The starting design was an 85-residue minibinder that lay with its first strand along a short strand of the target, a DUF1493 family protein from Enterobacterales.

Target sequence: MSTITDEVLSLFREEIPGYLDRDWKEIPLELNSDLFDCPRDDLEDAIRKYKERFSINLDNLDWSLYFPWEYTPRFQRWFKLKRDDVESSRLPLTVRMFAESAEAGKWLYG

Starting binder: MKEFKIFISKEKKGDYVRVSVYFKKKKSLVELLREFGIRAKDKFLLKKIEMYPHPYKKNIIIMVFYVKKKNLPDFLKELREELDQ

The two are predicted to dock like this:
């Protein structure tokens, strides 16, 4: 019997490939994998299907916590914030966070 | 770091897959992959090739090859031969 966690991981793996490392070994996506490190288009596809499959609203997800440079407001860039300063404060975004949120029926993080 | 990561992403529509190579910015590796890309584009009739810096990690470059699904095995074999040198 599959758990919700298993279903979420399987869904993300359908859209987000594992990677081949220097030894040409396939390293699969895991629950604790940081989604920042995967191809962005694949992540967006996985999130879209996740929202549909589990009926989870992600409007309260603060993307700037995980992808701070891409979501830094334009006015902050006018103050010439260094990219390294912004990116050093990022938090990991993992499949486990989505799995826990699906079990709870709502997004549990910022 | 002298490592690379290769992602093989499927486009949902059409006959192509995206092969993304994440690698550390080194002159020898950039030149090797650029030269490989020129040969591979013609040999495998690649849809396009992109090369750009990682949006977050300045020392990482991303090179993306759009490869027909039917040519993927032979393309990966040649990519491996290039990267294993």
């Amino acid at each position: 019997m599959s758990t919700i966690t298993d279903e979420v991981l399987s869904l993300f793996r359908e859209e987000i490939p594992g990677y081949l490392d220097r030894d040409w070994k396939e390293i699969p996506l895991e629950l604790n994998s940081d989604l920042f490190d995967c191809p962005r288009d694949d992540l967006e596809d996985a999130i879209r299907k996740y929202k549909e499959r589990f009926s989870i609203n992600l409007d309260n997800l603060d993307w700037s916590l995980y992808f701070p440079w891409e979501y830094t407001p334009r006015f902050q860039r006018w103050f010439k914030l260094k990219r390294d300063d912004v990116e050093s404060s990022r938090l990991p975004l993992t499949v486990r966070m989505f799995a826990e949120s699906a079990e709870a029926g709502k997004w549990l993080y910022g | 770091m002298k490592e690379f990561k290769i992602f093989i992403s499927k486009e949902k529509k059409g006959d192509y897959v995206r092969v993304s190579v994440y690698f550390k910015k080194k002159k020898s590796l950039v030149e090797l992959l650029r030269e490989f890309g020129i040969r591979a584009k013609d040999k495998f009739l690649l849809k396009k090739i992109e090369m750009y810096p990682h949006p977050y990690k300045k020392n990482i470059i991303i090179m993306v090859f759009y490869v027909k699904k039917k040519n993927l095995p032979d393309f990966l074999k040649e990519l491996r031969e290039e990267l294993d040198q």

Binder Ile6 made a backbone hydrogen bond with target Leu20, while Phe4, Ile6 and the binder's second helix gathered around target Trp24. Binder Phe7 rested against target Pro17, Tyr19 and Pro39, binder Lys12 and Arg18 met acidic side chains, and the binder loop carrying His54 and Tyr56 reached target Phe36.

All structures and binding effects described here were predicted by computation, and none was measured. Each mutant was made from and compared with the reference, meaning the best design up to that point. Residues belong to the binder unless marked as the target's.

## Mutant 1: F7Q/L79I

F7Q/L79I was predicted to weaken binding greatly. Phe7 had filled the patch at target Pro17, Tyr19 and Pro39, and Leu79 in the second helix had touched target Trp24. The mutant could not be placed reliably on the target. Trading an aromatic ring for a polar amide is a plausible cause, though the edits were not separated.

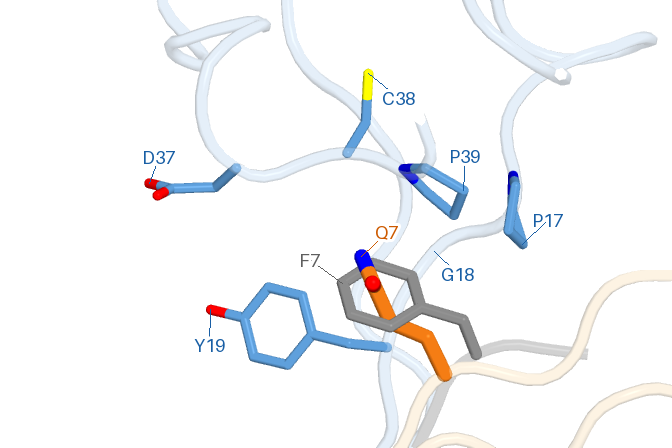
F7Q beside target Pro17, Tyr19 and Pro39, with the old side chain in gray, the new one in orange and target residues in blue. Throughout, dashed lines are the polar contacts of just the one model drawn; the text follows the consensus of the predictions, so the two can differ.

## Mutant 2: K58S

K58S left predicted binding about the same and was not kept. Both lysine and serine at this loop position only grazed target Asp84, so there was little to lose.

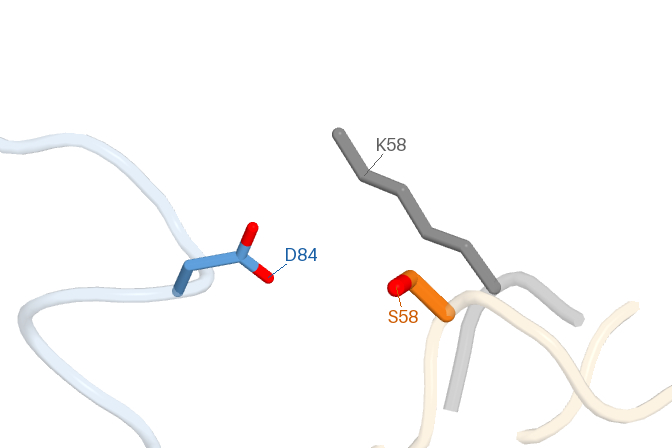
K58S near target Asp84.

## Mutant 3: F4Q/H54V

F4Q/H54V gave a predicted loss. Phe4 had lain against target Arg22 and Trp24, whereas glutamine found no lasting partner. Val54 gave up the histidine's contact with target Phe36 and only brushed target Arg83. Each edit removed a ring from the interface, and either could be responsible.

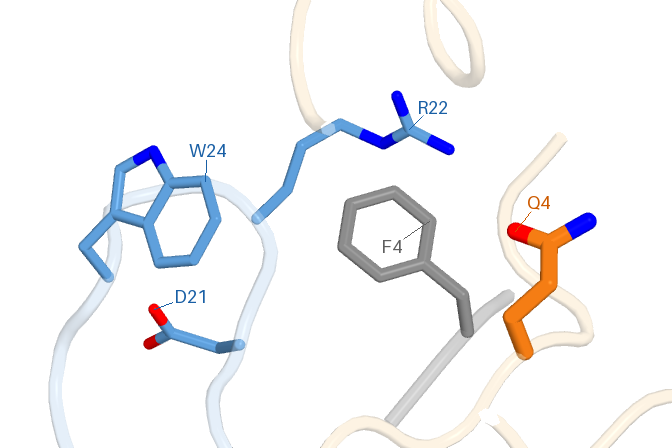
F4Q with target Asp21, Arg22 and Trp24.

## Mutant 4: K2V

K2V made no appreciable difference to predicted binding, and the reference stood. Near the binder's N-terminus, valine made only glancing contact with target Arg22, just as lysine had.

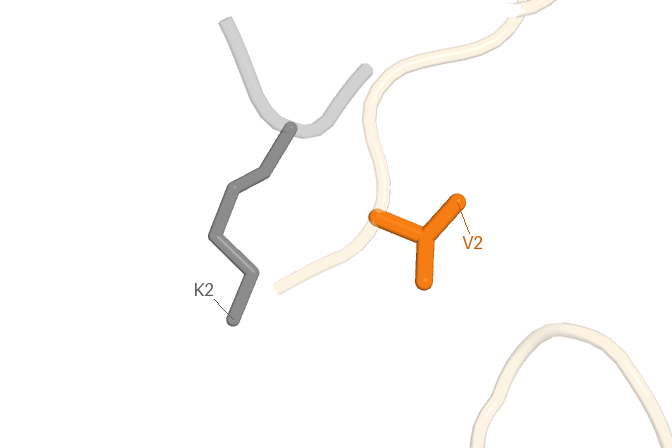
K2V, with no target residue close enough to show.

## Mutant 5: R80K

With R80K, expected binding was essentially unchanged, so Arg80 stayed. Both residues leaned on target Trp24 from the second helix, suggesting that either long, positive side chain can cover the indole ring.

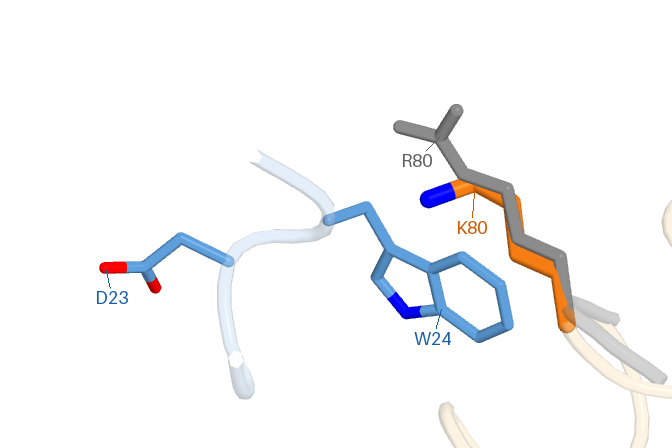
R80K beside target Asp23 and Trp24.

## Mutant 6: M1G/E11K

M1G/E11K was predicted to strengthen binding and became the reference. Position 1 had no stable target contact before or after. Glu11 had none either, but Lys11 reached from its loop to form salt bridges with target Glu15, Asp42 and Asp45. Replacing a negative charge beside this acidic cluster makes chemical sense, although the pair does not show which edit supplied the gain.

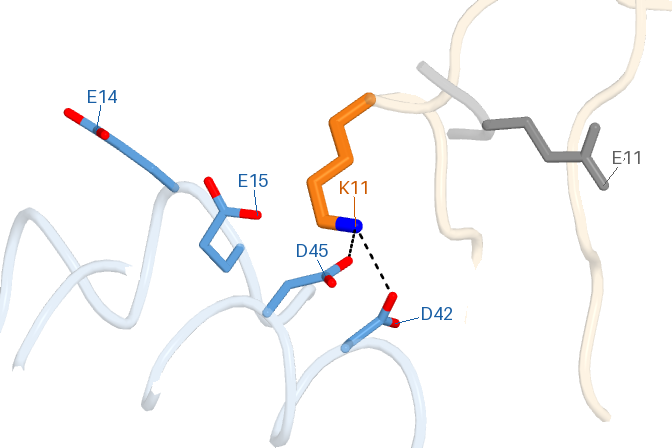
E11K near target Glu14, Glu15, Asp42 and Asp45, with the old binder laid onto the new pose.

## Mutant 7: K12Q

The K12Q mutant was expected to be a weaker binder. In the reference, Lys12 formed a salt bridge with target Asp45. Neutral glutamine held no lasting contact, and the hydrogen bond from Ser9 to target Asp42 also disappeared. New contacts through Lys10 apparently did not make up for the missing charge.

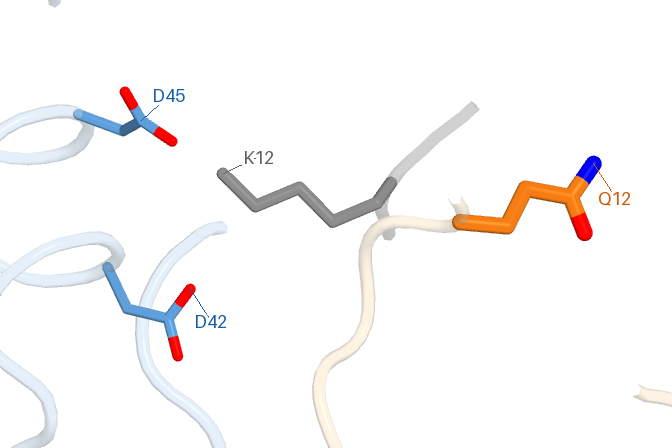
K12Q with target Asp42 and Asp45.

## Mutant 8: K11N

K11N came out about level in predicted binding and was not adopted. That was despite asparagine losing the salt bridges to target Glu15, Asp42 and Asp45, while Lys12 picked up target Glu15. The earlier gain may therefore have owed more to removing Glu11 than to adding lysine, and a contribution from M1G remains possible.

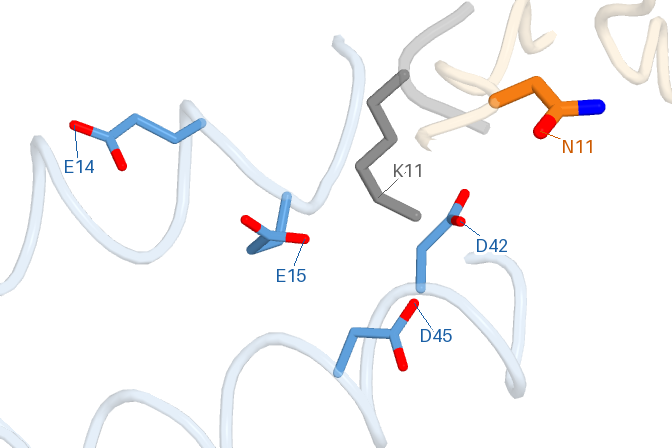
K11N facing target Glu14, Glu15, Asp42 and Asp45.

## Mutant 9: H54E

H54E was predicted to weaken binding. His54 had rested on target Phe36 and made a backbone hydrogen bond to target Arg83, while glutamate merely skimmed target Arg40. A carboxylate is probably a poor substitute for a ring on this aromatic, largely acidic surface.

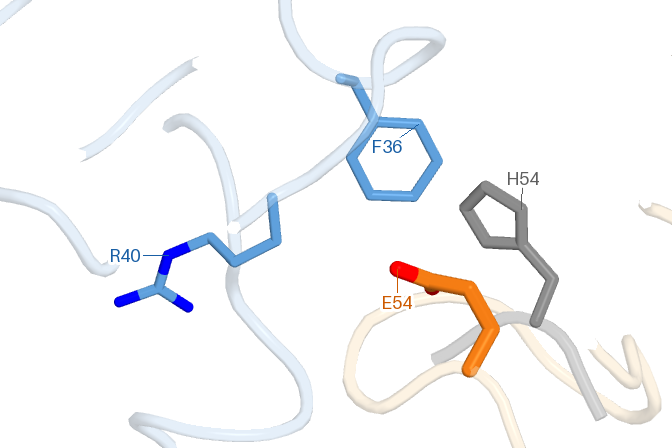
H54E near target Phe36 and Arg40.

## Mutant 10: I8T/R80H

I8T/R80H brought a large predicted loss. Ile8 in the first strand had only lightly touched target Pro17 and Leu20, and Arg80 had covered target Trp24. No dependable bound arrangement emerged, so contacts cannot tell whether the more polar strand residue or the shorter helix residue was at fault.

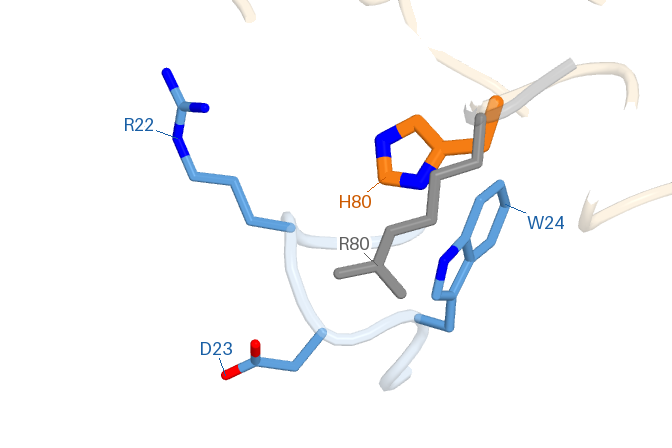
R80H with target Arg22, Asp23 and Trp24.

## Mutant 11: K5F/I8L

K5F/I8L was expected to bind much more weakly. Phe5 kept the contact with target Tyr19, and Leu8 settled against target Leu20, which Ile8 had hardly reached. However, Phe4 lost target Arg22, and both Phe4 and Ile6 lost target Trp24. The edits may have shifted the strand at the expense of its existing packing.

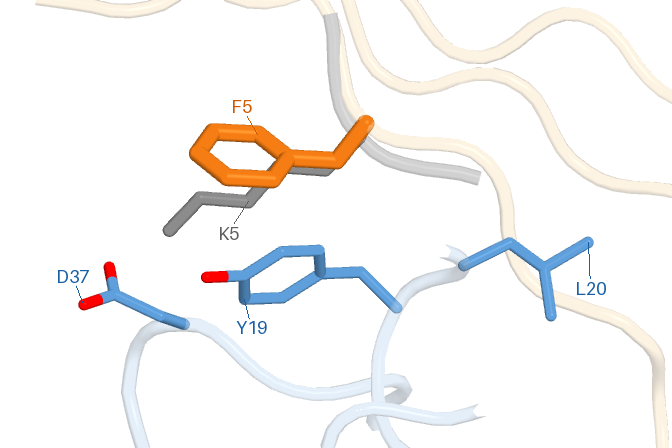
K5F beside target Tyr19, Leu20 and Asp37.

## Mutant 12: I6V

I6V produced a predicted gain and was carried forward. Valine kept the backbone hydrogen bond with target Leu20 and the contact with target Trp24, but no longer packed against that leucine. Elsewhere, Pro55 gained target Phe67 and Leu79 left target Trp24. The smaller, strand-favoring residue may have let the binder seat better, though the contacts give no clear explanation.

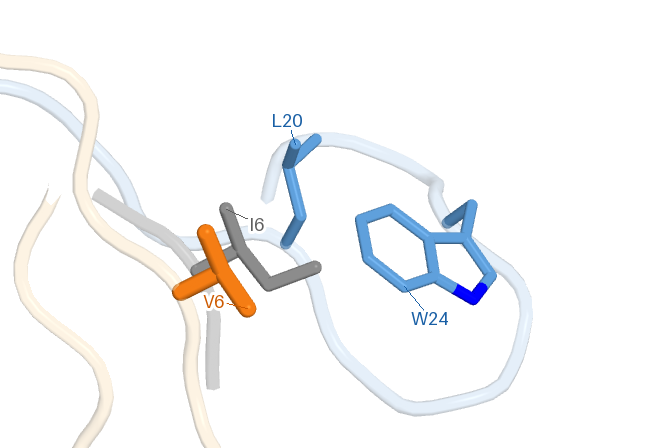
I6V with target Leu20 and Trp24.

## Mutant 13: R18M

R18M was predicted to weaken binding sharply. From the second strand, Arg18 had formed salt bridges with target Asp41 and Asp42. Methionine, long but uncharged, made no persistent contact, and the bond from Ser9 to target Asp42 was lost too. This single edit points to positive charge as important here.

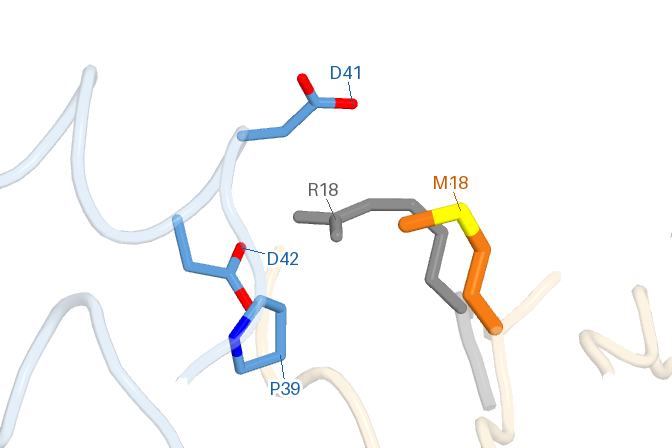
R18M near target Pro39, Asp41 and Asp42.

## Mutant 14: V6W/P55I

For V6W/P55I, the predicted loss was large. Val6 had paired with target Leu20 and Pro55 had touched target Phe67, but the mutant had no trustworthy placement. Tryptophan could have crowded the strand pairing, or losing proline could have loosened the loop.

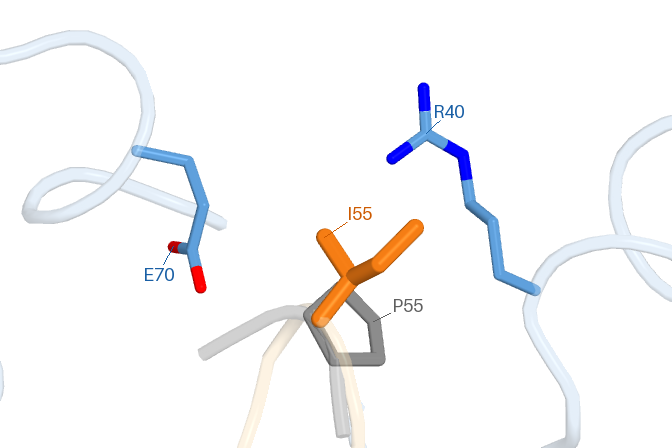
P55I near target Arg40 and Glu70, with the old binder laid onto the new pose.

## Mutant 15: K2Y

The K2Y mutant was expected to be a stronger binder and became the reference. Lys2 had no steady partner, whereas tyrosine lay against target Asp37 and hydrogen-bonded to it. Glu3 also gained a salt bridge, and Leu83 a backbone hydrogen bond, with target Arg22. A long ring tipped with a hydroxyl seems to offer what the earlier valine could not.

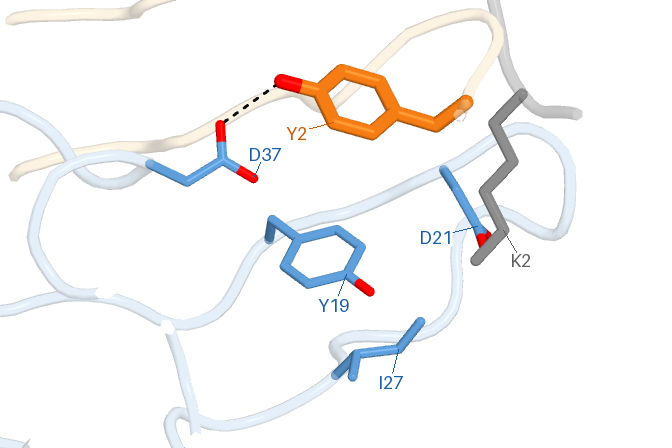
K2Y among target Tyr19, Asp21, Ile27 and Asp37.

## Mutant 16: K58S

On this reference, K58S had little effect on predicted binding and was not kept. Lys58 by now formed a salt bridge with target Asp84. Serine replaced it with hydrogen bonds to target Asp84 and Glu87 and contact with target Arg83, apparently an even trade.

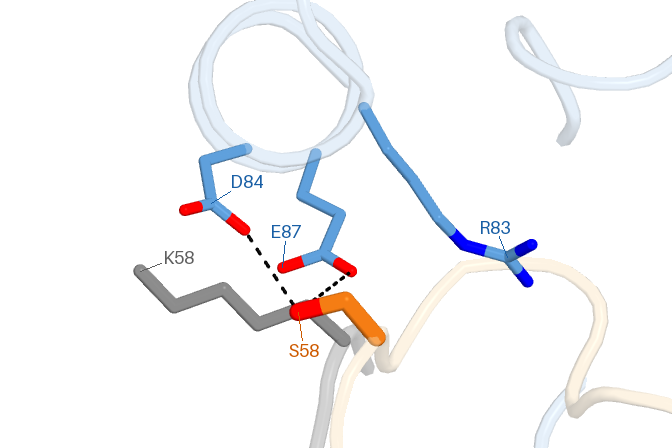
K58S with target Arg83, Asp84 and Glu87.

## Mutant 17: K47L

K47L led to a predicted loss. Neither residue at this third-strand position held on to the target, so direct contacts do not explain it. Tyr2 lost target Asp37 and Glu3 lost target Arg22, suggesting an indirect effect on how the binder sat.

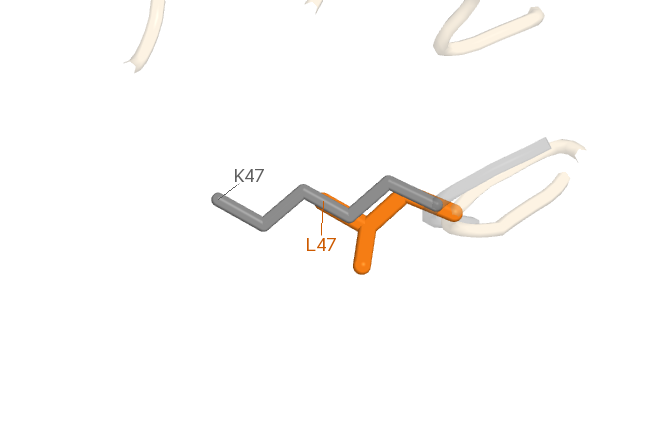
K47L, with no target residue near enough to be drawn.

## Mutant 18: F7L

F7L was predicted to weaken binding substantially. Leucine still touched target Pro17, Tyr19 and Pro39 but no longer reached target Cys38, and Tyr2 came away from target Asp37. Hydrophobicity alone seems insufficient, and the patch probably needs the broad, flat ring.

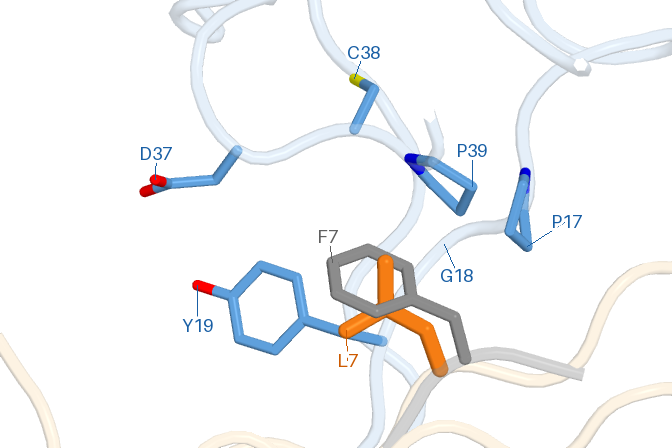
F7L against target Pro17, Tyr19, Cys38 and Pro39.

## Mutant 19: K5M/Y56T

K5M/Y56T was expected to be a far weaker binder. Met5 stayed on target Tyr19 but lacked the lysine's salt bridge to target Asp37. Thr56 retained target Phe36 while losing the tyrosine's hydrogen bond to target Asp34 and contact with target Arg90. Both edits removed polar interactions, so neither can be singled out.

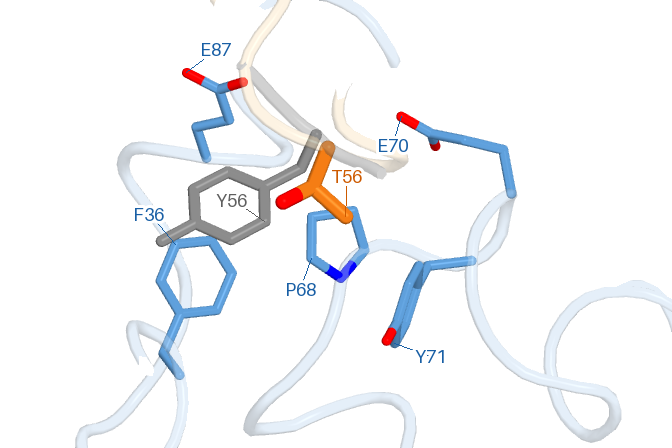
Y56T near target Phe36, Pro68, Tyr71 and Glu87, with the old binder laid onto the new pose.

## The final design and what the target wants

The best design carried M1G/K2Y/I6V/E11K. It was predicted to bind far more strongly than the start, with a confidently modelled interface.

Final binder: GYEFKVFISKKKKGDYVRVSVYFKKKKSLVELLREFGIRAKDKFLLKKIEMYPHPYKKNIIIMVFYVKKKNLPDFLKELREELDQ

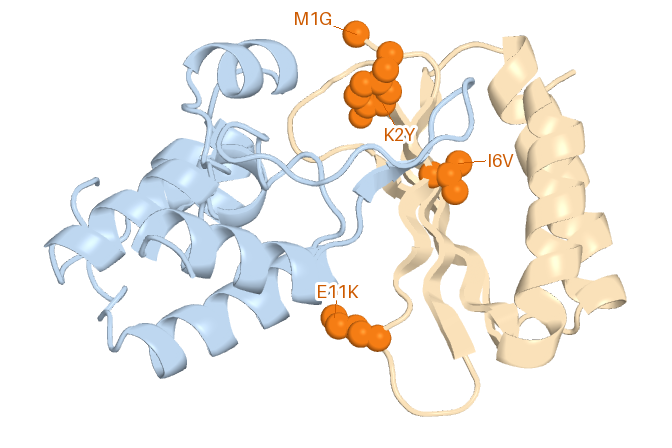
The final complex, with the target in pale blue, the binder in pale orange and side chains that differ from the start as orange spheres.

The predictions favor a first strand paired with target Leu20, with a compact valine at position 6 and phenylalanine at position 7 over target Pro17, Tyr19 and Pro39. They favor keeping target Trp24 covered by Phe4, Val6 and a long arginine or lysine at position 80.

The acidic surface is best met by Arg18 at target Asp41 and Asp42, with Lys12 nearby and lysine or asparagine at position 11. Tyr2 and Lys5 suit target Asp37, and His54, Pro55 and Tyr56 supply the loop contacts, although the evidence for positions 4, 5, 55 and 56 comes only from paired edits. Position 58 accepts lysine or serine.

The predictions argue against removing the ring at position 7, neutralizing position 12 or 18, or putting an acid at position 54. They also suggest caution with bulk at position 6, and with changing Ile8 or Lys47 merely because they have little contact with the target.